# Fitting a minibinder to a Weissella phage tail protein

A mostly helical surface that mixes methionines and branched hydrocarbon side chains with glutamines and acidic residues poses a double problem: a partner has to cover the greasy parts without stranding polar groups away from water. Here that surface belonged to a phage tail protein from Weissella, possibly just one domain of it, and the partner was a 64-residue minibinder with two helices joined by a loop. Every structure and outcome below came from prediction, and no binding was measured.

Target sequence: MNIVVKQLRTNPFEIKKSTKNLKKTYRMQLAMATIQDVADDESLDGVSVLKRQMELQDTIVNYTVDMLGLSEKETDKLEELEFDEVVDISLYISMRVTGMSDKEIEESRAEEDKGLDQAQPSK

Starting binder: MSSEALRRAREMADGILERIKGKLRRIAEDSDFDDDDVDNFVDFIEAVLKGLVFFWAYEIRRSQ

In silico complex, binder last:
Amino acid sequence: MNIVVKQLRTNPFEIKKSTKNLKKTYRMQLAMATIQDVADDESLDGVSVLKRQMELQDTIVNYTVDMLGLSEKETDKLEELEFDEVVDISLYISMRVTGMSDKEIEESRAEEDKGLDQAQPSK
Amino acid sequence: MSSEALRRAREMADGILERIKGKLRRIAEDSDFDDDDVDNFVDFIEAVLKGLVFFWAYEIRRSQ
Repeated sequence: MNIVVKQLRTNPFEIKKSTKNLKKTYRMQLAMATIQDVADDESLDGVSVLKRQMELQDTIVNYTVDMLGLSEKETDKLEELEFDEVVDISLYISMRVTGMSDKEIEESRAEEDKGLDQAQPSK
Repeated sequence: MSSEALRRAREMADGILERIKGKLRRIAEDSDFDDDDVDNFVDFIEAVLKGLVFFWAYEIRRSQ
């Protein structure tokens, strides 16, 4: 399947919905879910919090690099983006690989925005 | 379509975020981890939790 990430290049990336790529996607999703452990880990200190942040950031970046097959130049571009943009890219890839269409993703993002902003009710 | 699934997932994420904020403020009281470090980590977890909301909403919808 083809995925466009304009922040990195104009031409689409090709990603297969293979079992290998699904496993990489689920591993990244599980790694993201470990952020919940911060709430319950009684042994945390400032150093361990920073370490968890760096490890998860690396996991998300590495997932994106590996799934898109980025060159070194494209990897450098990715690492210059704001982290929330990097997360958005990784989510888009993961949702497409797990079977969501662009329409479904767009609808889900629009619904999330409505929950945050009530200044414009429906026409 | 999945507005209820998104709402449930967002409620989960909000609860987690609030617990993590409380934990971070306690860490900041007792270490070199200052208010800027707290703010940076909160921005980071908000980005991650935003992503988890979509994953959780998708799973909730599939299980119905």

In the starting model, the binder's second helix laid a row of nonpolar side chains along the target, while its first helix and loop reached the stretch from target Q36 to L50. In each round, a script made mutations in the running best binder, and the result was compared with that parent.

## Round 1

L6->I, F41->Y and R61->N left the ranking about where it was. Binder I6 kept the contact with target E111 and added S108, while Y41 held target V49 and Q53 but lost V38. R61 had only grazed the target, so it had little contact to give up. The starting design remained the running best.

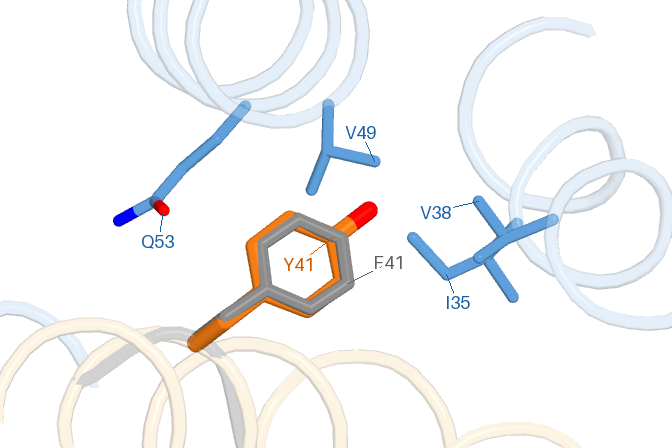
F41->Y beside target I35, V38, V49 and Q53, with the old side chain gray, the new one orange and the target's residues blue. These views use one predicted model apiece and draw its polar contacts as dashes; the discussion ignores those that don't recur across predictions.

## Round 2

With F44->L and L52->Q, the design was predicted to bind worse. Binder L44 reached the same target residues as the phenylalanine, but Q52 only brushed M32 and A33, where leucine had been well seated. Binder V48 also lost target I35 and L56, and K50 lost its salt bridge to target D88. An amide may be a poor cover for this nonpolar patch, although the smaller residue at 44 could share the blame.

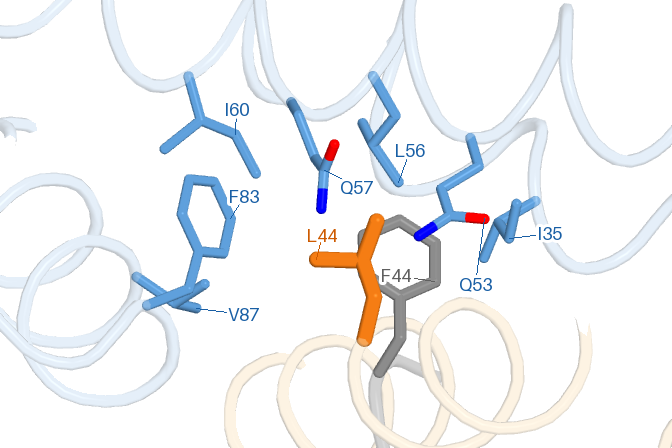
F44->L among target Q53, L56, Q57 and F83.

## Round 3

S3->P, I20->V and L24->E ranked lower. Binder L24 had rested against target V49, whereas the glutamate found no lasting partner. The shorter V20 kept target A39 but lost V38, binder I27 came away from target L44 and D45, and position 3 stayed marginal. Putting a charge where two hydrocarbon side chains had met was a plausible cost.

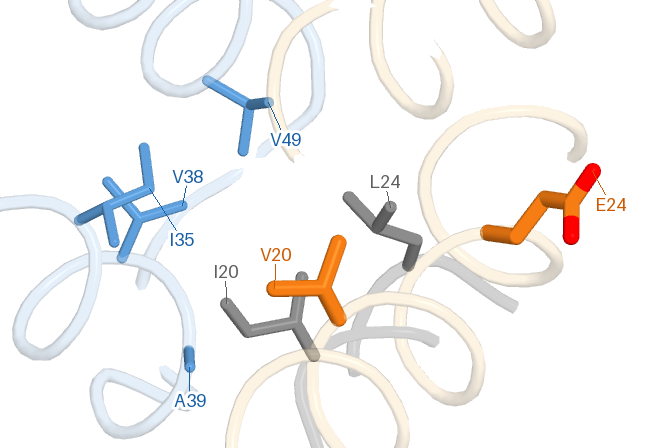
I20->V and L24->E near target V38, A39 and V49.

## Round 4

R10->L with L52->G was computed to be strongly unfavorable. The model could not place the binder reliably, leaving no new contacts to read. Binder R10 had only skimmed target E112 and G115, but L52 had covered M32 and A33. Glycine removes that cover and tends to destabilize a helix, making it the likelier cause.

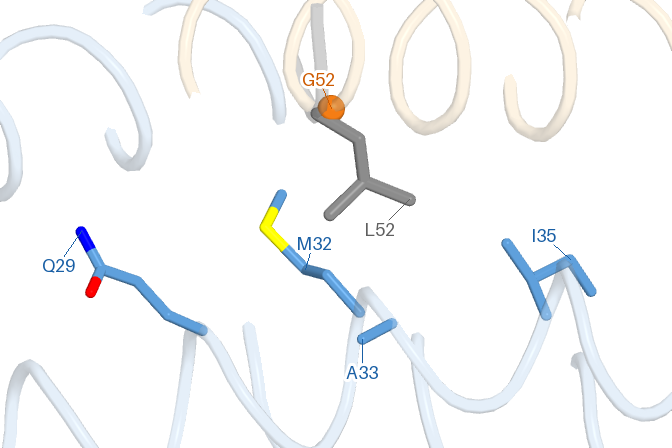
L52->G opposite target Q29, M32, A33 and I35.

## Round 5

Predicted affinity was lower for R10->V, I20->F and G51->F, and the binder's placement was again uncertain. Binder I20 had fitted against target V38 and A39, and G51 had lain close to M32 and L91. Two new rings may have crowded those spaces, but there were no dependable contacts to confirm it.

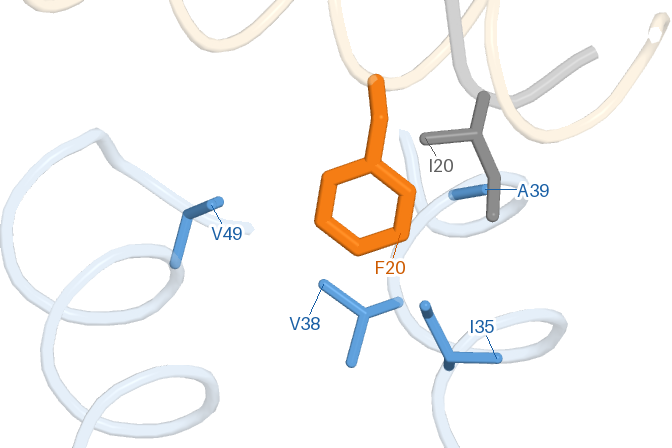
I20->F beside target I35, V38, A39 and V49.

## Round 6

M1->P, L6->F and I45->A were predicted to bind better and became the running best. Binder L6 had touched only target E111, while the phenylalanine spread across S108, E111 and E112, whose carbon atoms offer a ring some surface despite the polar tips. P1 made glancing contact nearby, and binder S3 gained a backbone hydrogen bond to target E111. A45 still met target I35, which binder L49 now reached too. Either end of the interface could have supplied the gain.

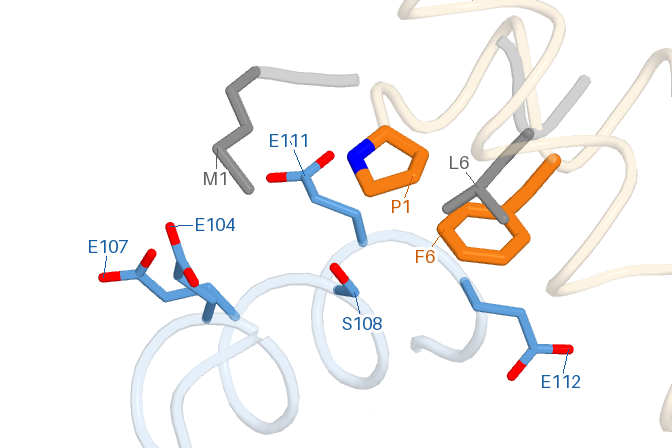
L6->F and M1->P near target S108, E111 and E112.

## Round 7

F6->Y, L49->H and F55->E ranked far lower, with no trustworthy model of the complex. All three added polarity at contact positions: binder F6 had lain on target S108, E111 and E112, L49 on I35, and F55 among Q29, M32, L91 and S94. Burying a carboxylate beside methionine and leucine would be expensive, though its share could not be separated from the others.

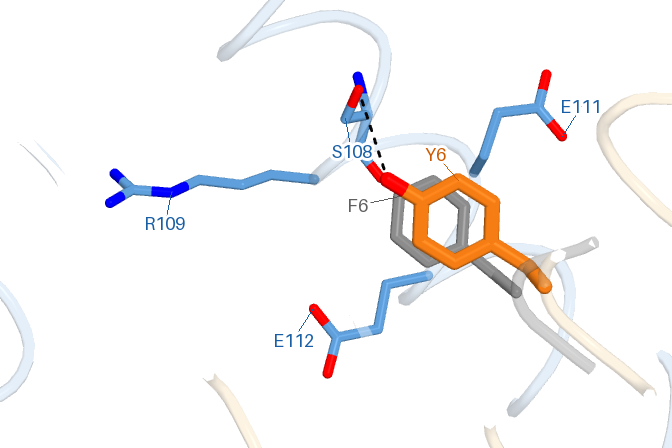
F6->Y alongside target S108, R109, E111 and E112.

## Round 8

The design carrying F33->Q, F41->L and F54->Y was predicted to bind much more weakly. Binder F33 had covered target G46, V49 and L50, but glutamine merely grazed L50. L41 kept target Q53 and picked up L50, giving up I35, V38 and V49. Y54 made a hydrogen bond to target E112, while binder R10 lost its salt bridge to that residue. Stripping two rings from the patch around target V49 probably outweighed the new bond.

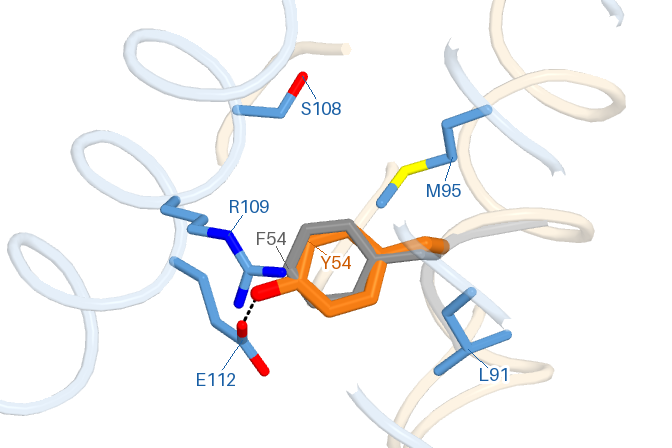
F54->Y among target L91, M95, S108, R109 and E112.

## Round 9

I20->V, F44->Y and V48->F gave a far lower predicted affinity and no reliable docking. In the parent, binder F44 and V48 both touched target I35 and L56, and I20 also reached I35. Enlarging two neighbors on the same face of the helix may have overfilled their shared space.

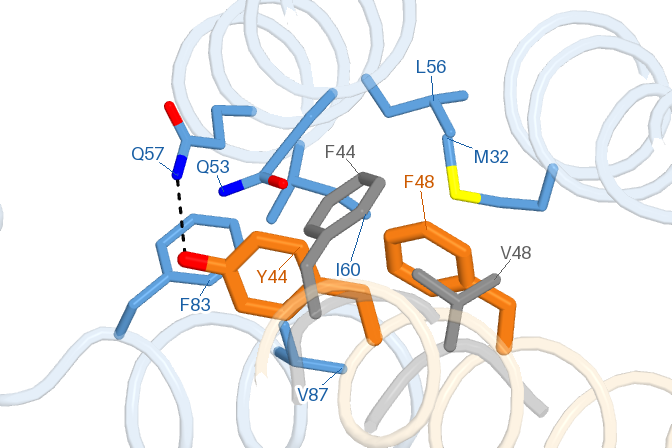
F44->Y and V48->F facing target M32, Q53, L56, Q57 and F83.

## Round 10

I20->V with F55->L made no clear difference to the ranking, and neither was kept. Binder V20 retained only target V38 of its three partners, and L55 held Q29 and L91 while releasing M32 and S94. The salt bridge from binder R10 also went. Both positions apparently tolerated a smaller nonpolar residue, suggesting that I20->V had not been the main trouble in rounds 3 and 9.

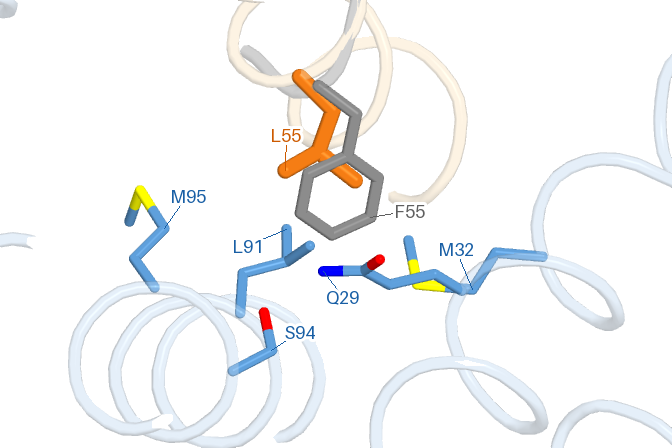
F55->L beside target Q29, M32, L91 and S94.

## Round 11

V48->A, L52->I and F54->M were computed to be unfavorable. Binder V48 had sat against target M32, I35 and L56, whereas alanine made only faint contacts. I52 kept target A33 but lost M32, and M54 lay against M95 and S108. With two of the mutations loosening contact with target M32, underfilling the middle of the interface was a reasonable explanation.

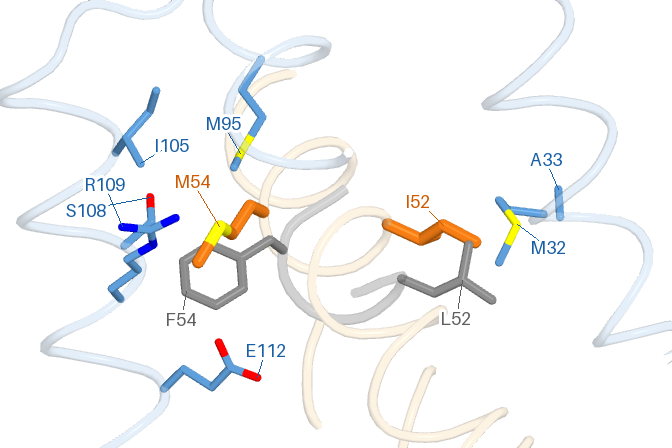
F54->M and L52->I with target M32, A33, M95 and S108.

## Round 12

F33->M and F55->L ranked level with the running best, which stayed unchanged. Binder M33 still covered target G46 and V49, and binder D37 took up the contact with L50. L55 again met target Q29 and L91. Unlike glutamine in round 8, methionine preserved most of the loop's contact, which suggested that nonpolar cover mattered more there than a ring.

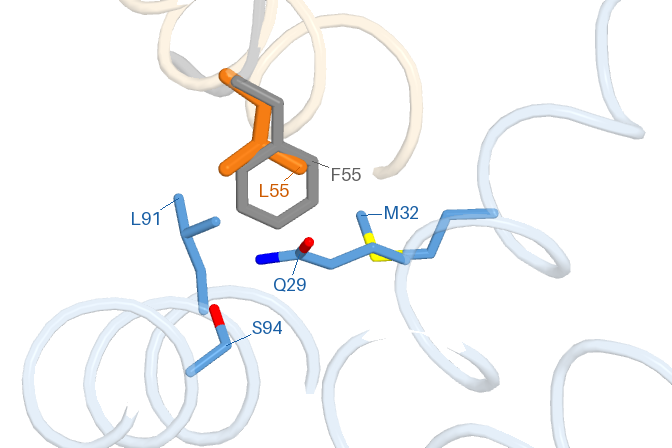
F55->L near target Q29, M32, L91 and S94.

## Round 13

K23->F, F41->H and F54->N were predicted to bind far worse, and the binder shifted on the target. Binder F23 traded a hydrogen bond to the backbone of target D41 for broad contact with V38, L44, D45, G46 and V49. H41 hydrogen-bonded to target Q53 and Q57 but left I35, V38 and V49, while N54 touched M95 and S108. Binder R19 lost its salt bridge to target D40. The many new contacts seemingly did not make up for the disrupted ones.

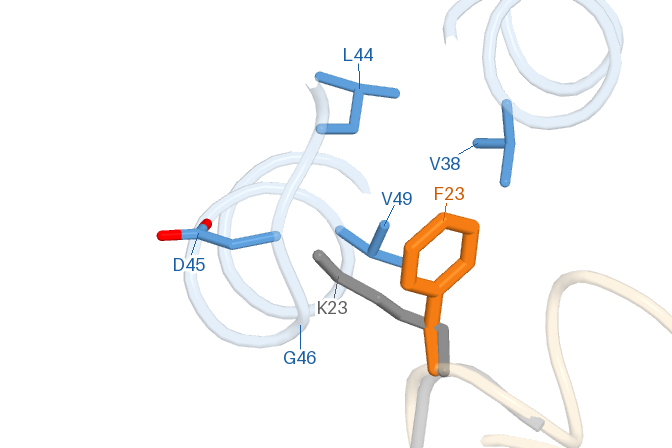
K23->F near target V38, L44, D45, G46 and V49, with the old binder laid onto the new pose.

## Round 14

The ranking fell with K23->L, F44->W and F55->R. Binder L23 touched target V38 but lost the hydrogen bond to D41. W44 kept most of the phenylalanine's contacts and hydrogen-bonded to target Q57, though binder V48 lost target L56. R55 retained only target Q29, leaving M32, L91 and S94. Since leucine at 55 had kept L91 without evident penalty, the charged replacement was one likely liability.

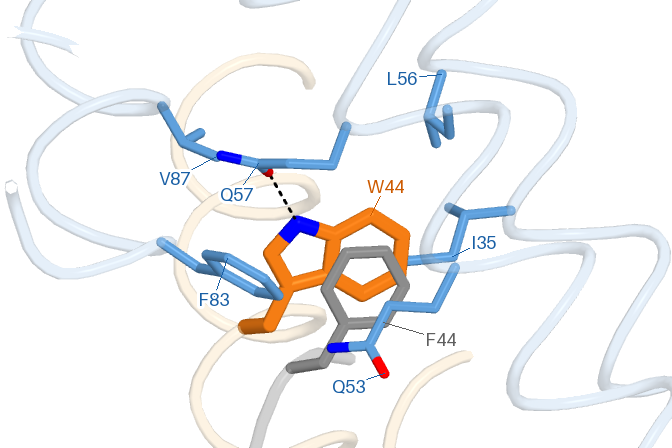
F44->W among target I35, Q53, L56, Q57 and F83.

## Round 15

F6->Y, R19->Y and V48->M were predicted to bind much more weakly. Binder Y6 hydrogen-bonded to target E112 but left S108 and E111, and the backbone hydrogen bond from binder S3 disappeared. Y19 gave up the salt bridge to target D40 and hardly reached A39. M48 exchanged target L56 for I60 and V87. Each mutation surrendered an existing interaction, so the large drop could not be assigned to one.

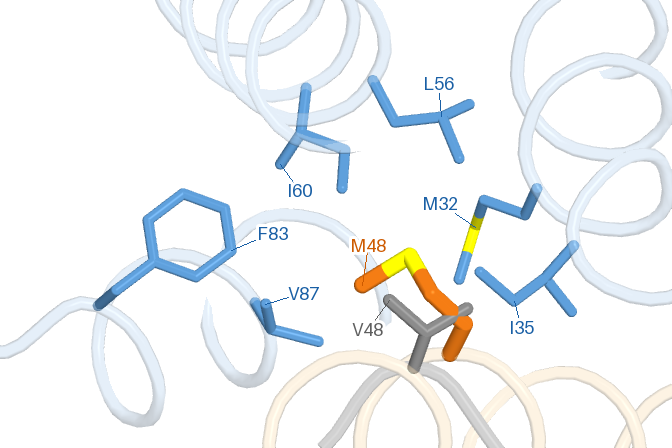
V48->M among target M32, I35, L56, I60, F83 and V87.

## Round 16

M12->R, A47->T and F55->L ranked higher, and all three passed into the running best. Binder M12 had made no consistent contact, whereas arginine reached target Q36 with a hydrogen bond. T47 kept target F83 and D84 and added V87, a suitable partner for its methyl group. L55 behaved as before, and binder R10 again lost its salt bridge. Because F55->L had appeared in two neutral rounds, the gain more likely came from position 12, position 47 or both.

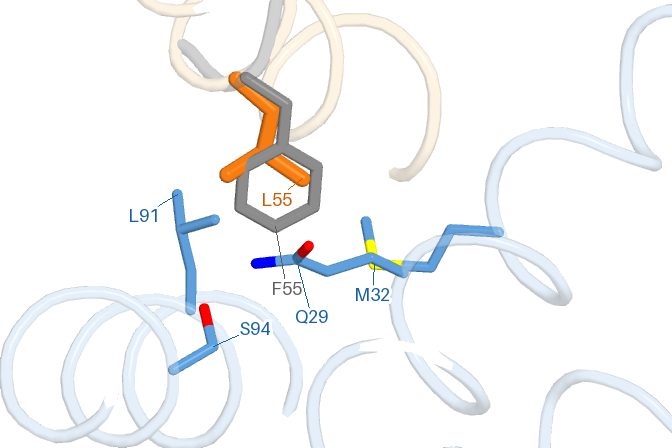
F55->L opposite target Q29, M32, L91 and S94.

## Round 17

Predicted affinity was essentially unchanged by G15->E, F33->M and F54->M, and they were not retained. Binder position 15 stayed clear of the target, and M33 repeated its contacts from round 12. M54 kept target M95, S108 and R109, losing only M100. Methionine thus seemed an adequate substitute at 54, pointing to the other mutations as the cost in round 11.

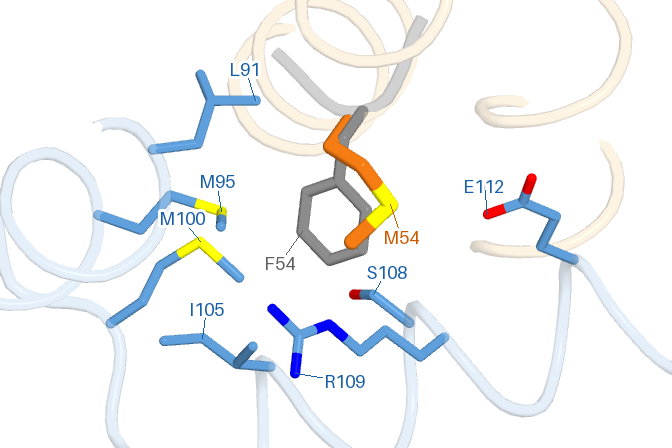
F54->M beside target M95, M100, S108 and R109.

## Round 18

F33->Q, F41->W and A45->K were computed to be highly unfavorable, and the prediction settled on no dependable arrangement. Binder F33 and F41 had shared target V49, and F41 and A45 had shared I35. An amide, a bulkier ring and a long charged side chain probably suited this nonpolar surface poorly, although their separate effects were unknown.

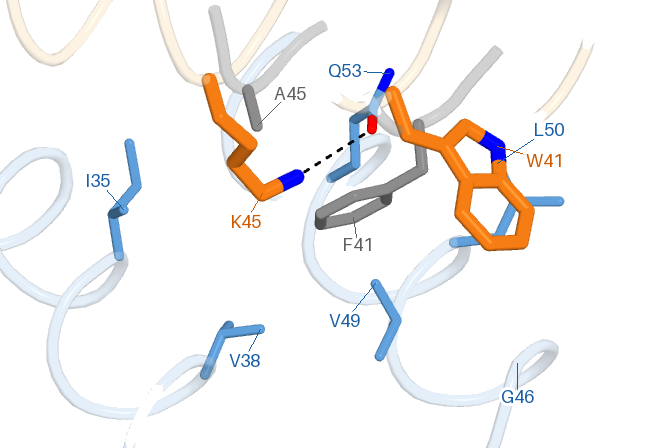
F41->W and A45->K facing target I35, V38, V49 and Q53.

## Round 19

With F54->M and Y58->I, the binder was predicted to bind more tightly, and both were kept. M54 again lay against target M95, S108 and R109. Binder Y58 had touched target M100 and hydrogen-bonded to S108; isoleucine gave up S108 and met both M95 and M100, a good chemical match for its hydrocarbon side chain. Round 17 hinted that Y58->I mattered more, but it was never tried alone.

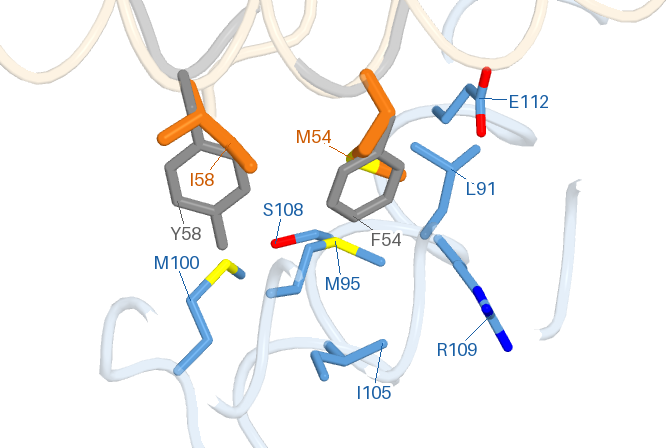
F54->M and Y58->I near target M95, M100, S108 and R109.

## The final design

The best design overall came from round 19 and carried M1->P, L6->F, M12->R, I45->A, A47->T, F54->M, F55->L and Y58->I. It ranked far above the start, and its interface was predicted with confidence.

Final binder: PSSEAFRRARERADGILERIKGKLRRIAEDSDFDDDDVDNFVDFAETVLKGLVMLWAIEIRRSQ

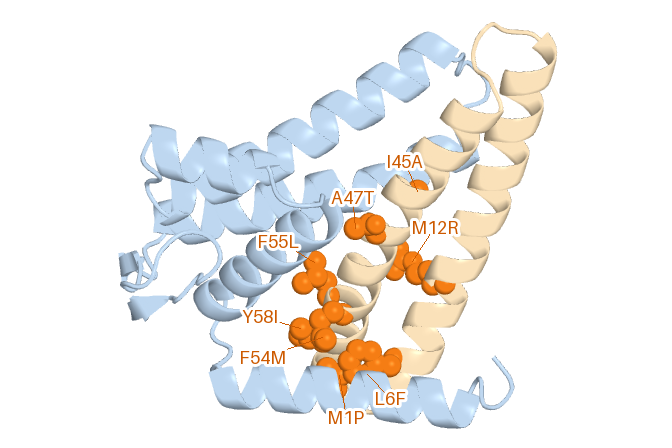
The whole final complex, with the target pale blue, the binder pale orange and the side chains that differ from the start as orange spheres.

## What this target wants

The predictions favored a closely fitted nonpolar face on the binder's second helix. Binder F41, F44, V48 and L52 formed its center, against target M32, I35, V38, V49, L56 and F83, with a small residue at 45 and threonine at 47 alongside. Every design that altered 44, 48 or 52 ranked lower, always with other mutations present, and at 41 only tyrosine appeared without a loss. Farther along, binder methionine 54, leucine 55 and isoleucine 58 suited target L91, M95 and M100 with no need for rings.

Elsewhere, the favored designs had phenylalanine at binder position 6, isoleucine or valine at 20, leucine at 24, and phenylalanine or methionine at 33. Their polar links lay around the rim: binder S3 to target E111, R12 to Q36, R19 to D40, and K23 to the backbone of D41.

The predictions disfavored designs with charges or amides on the nonpolar face, with position 48 enlarged or shrunk, or with new hydrogen bonds gained at the expense of existing nonpolar contact.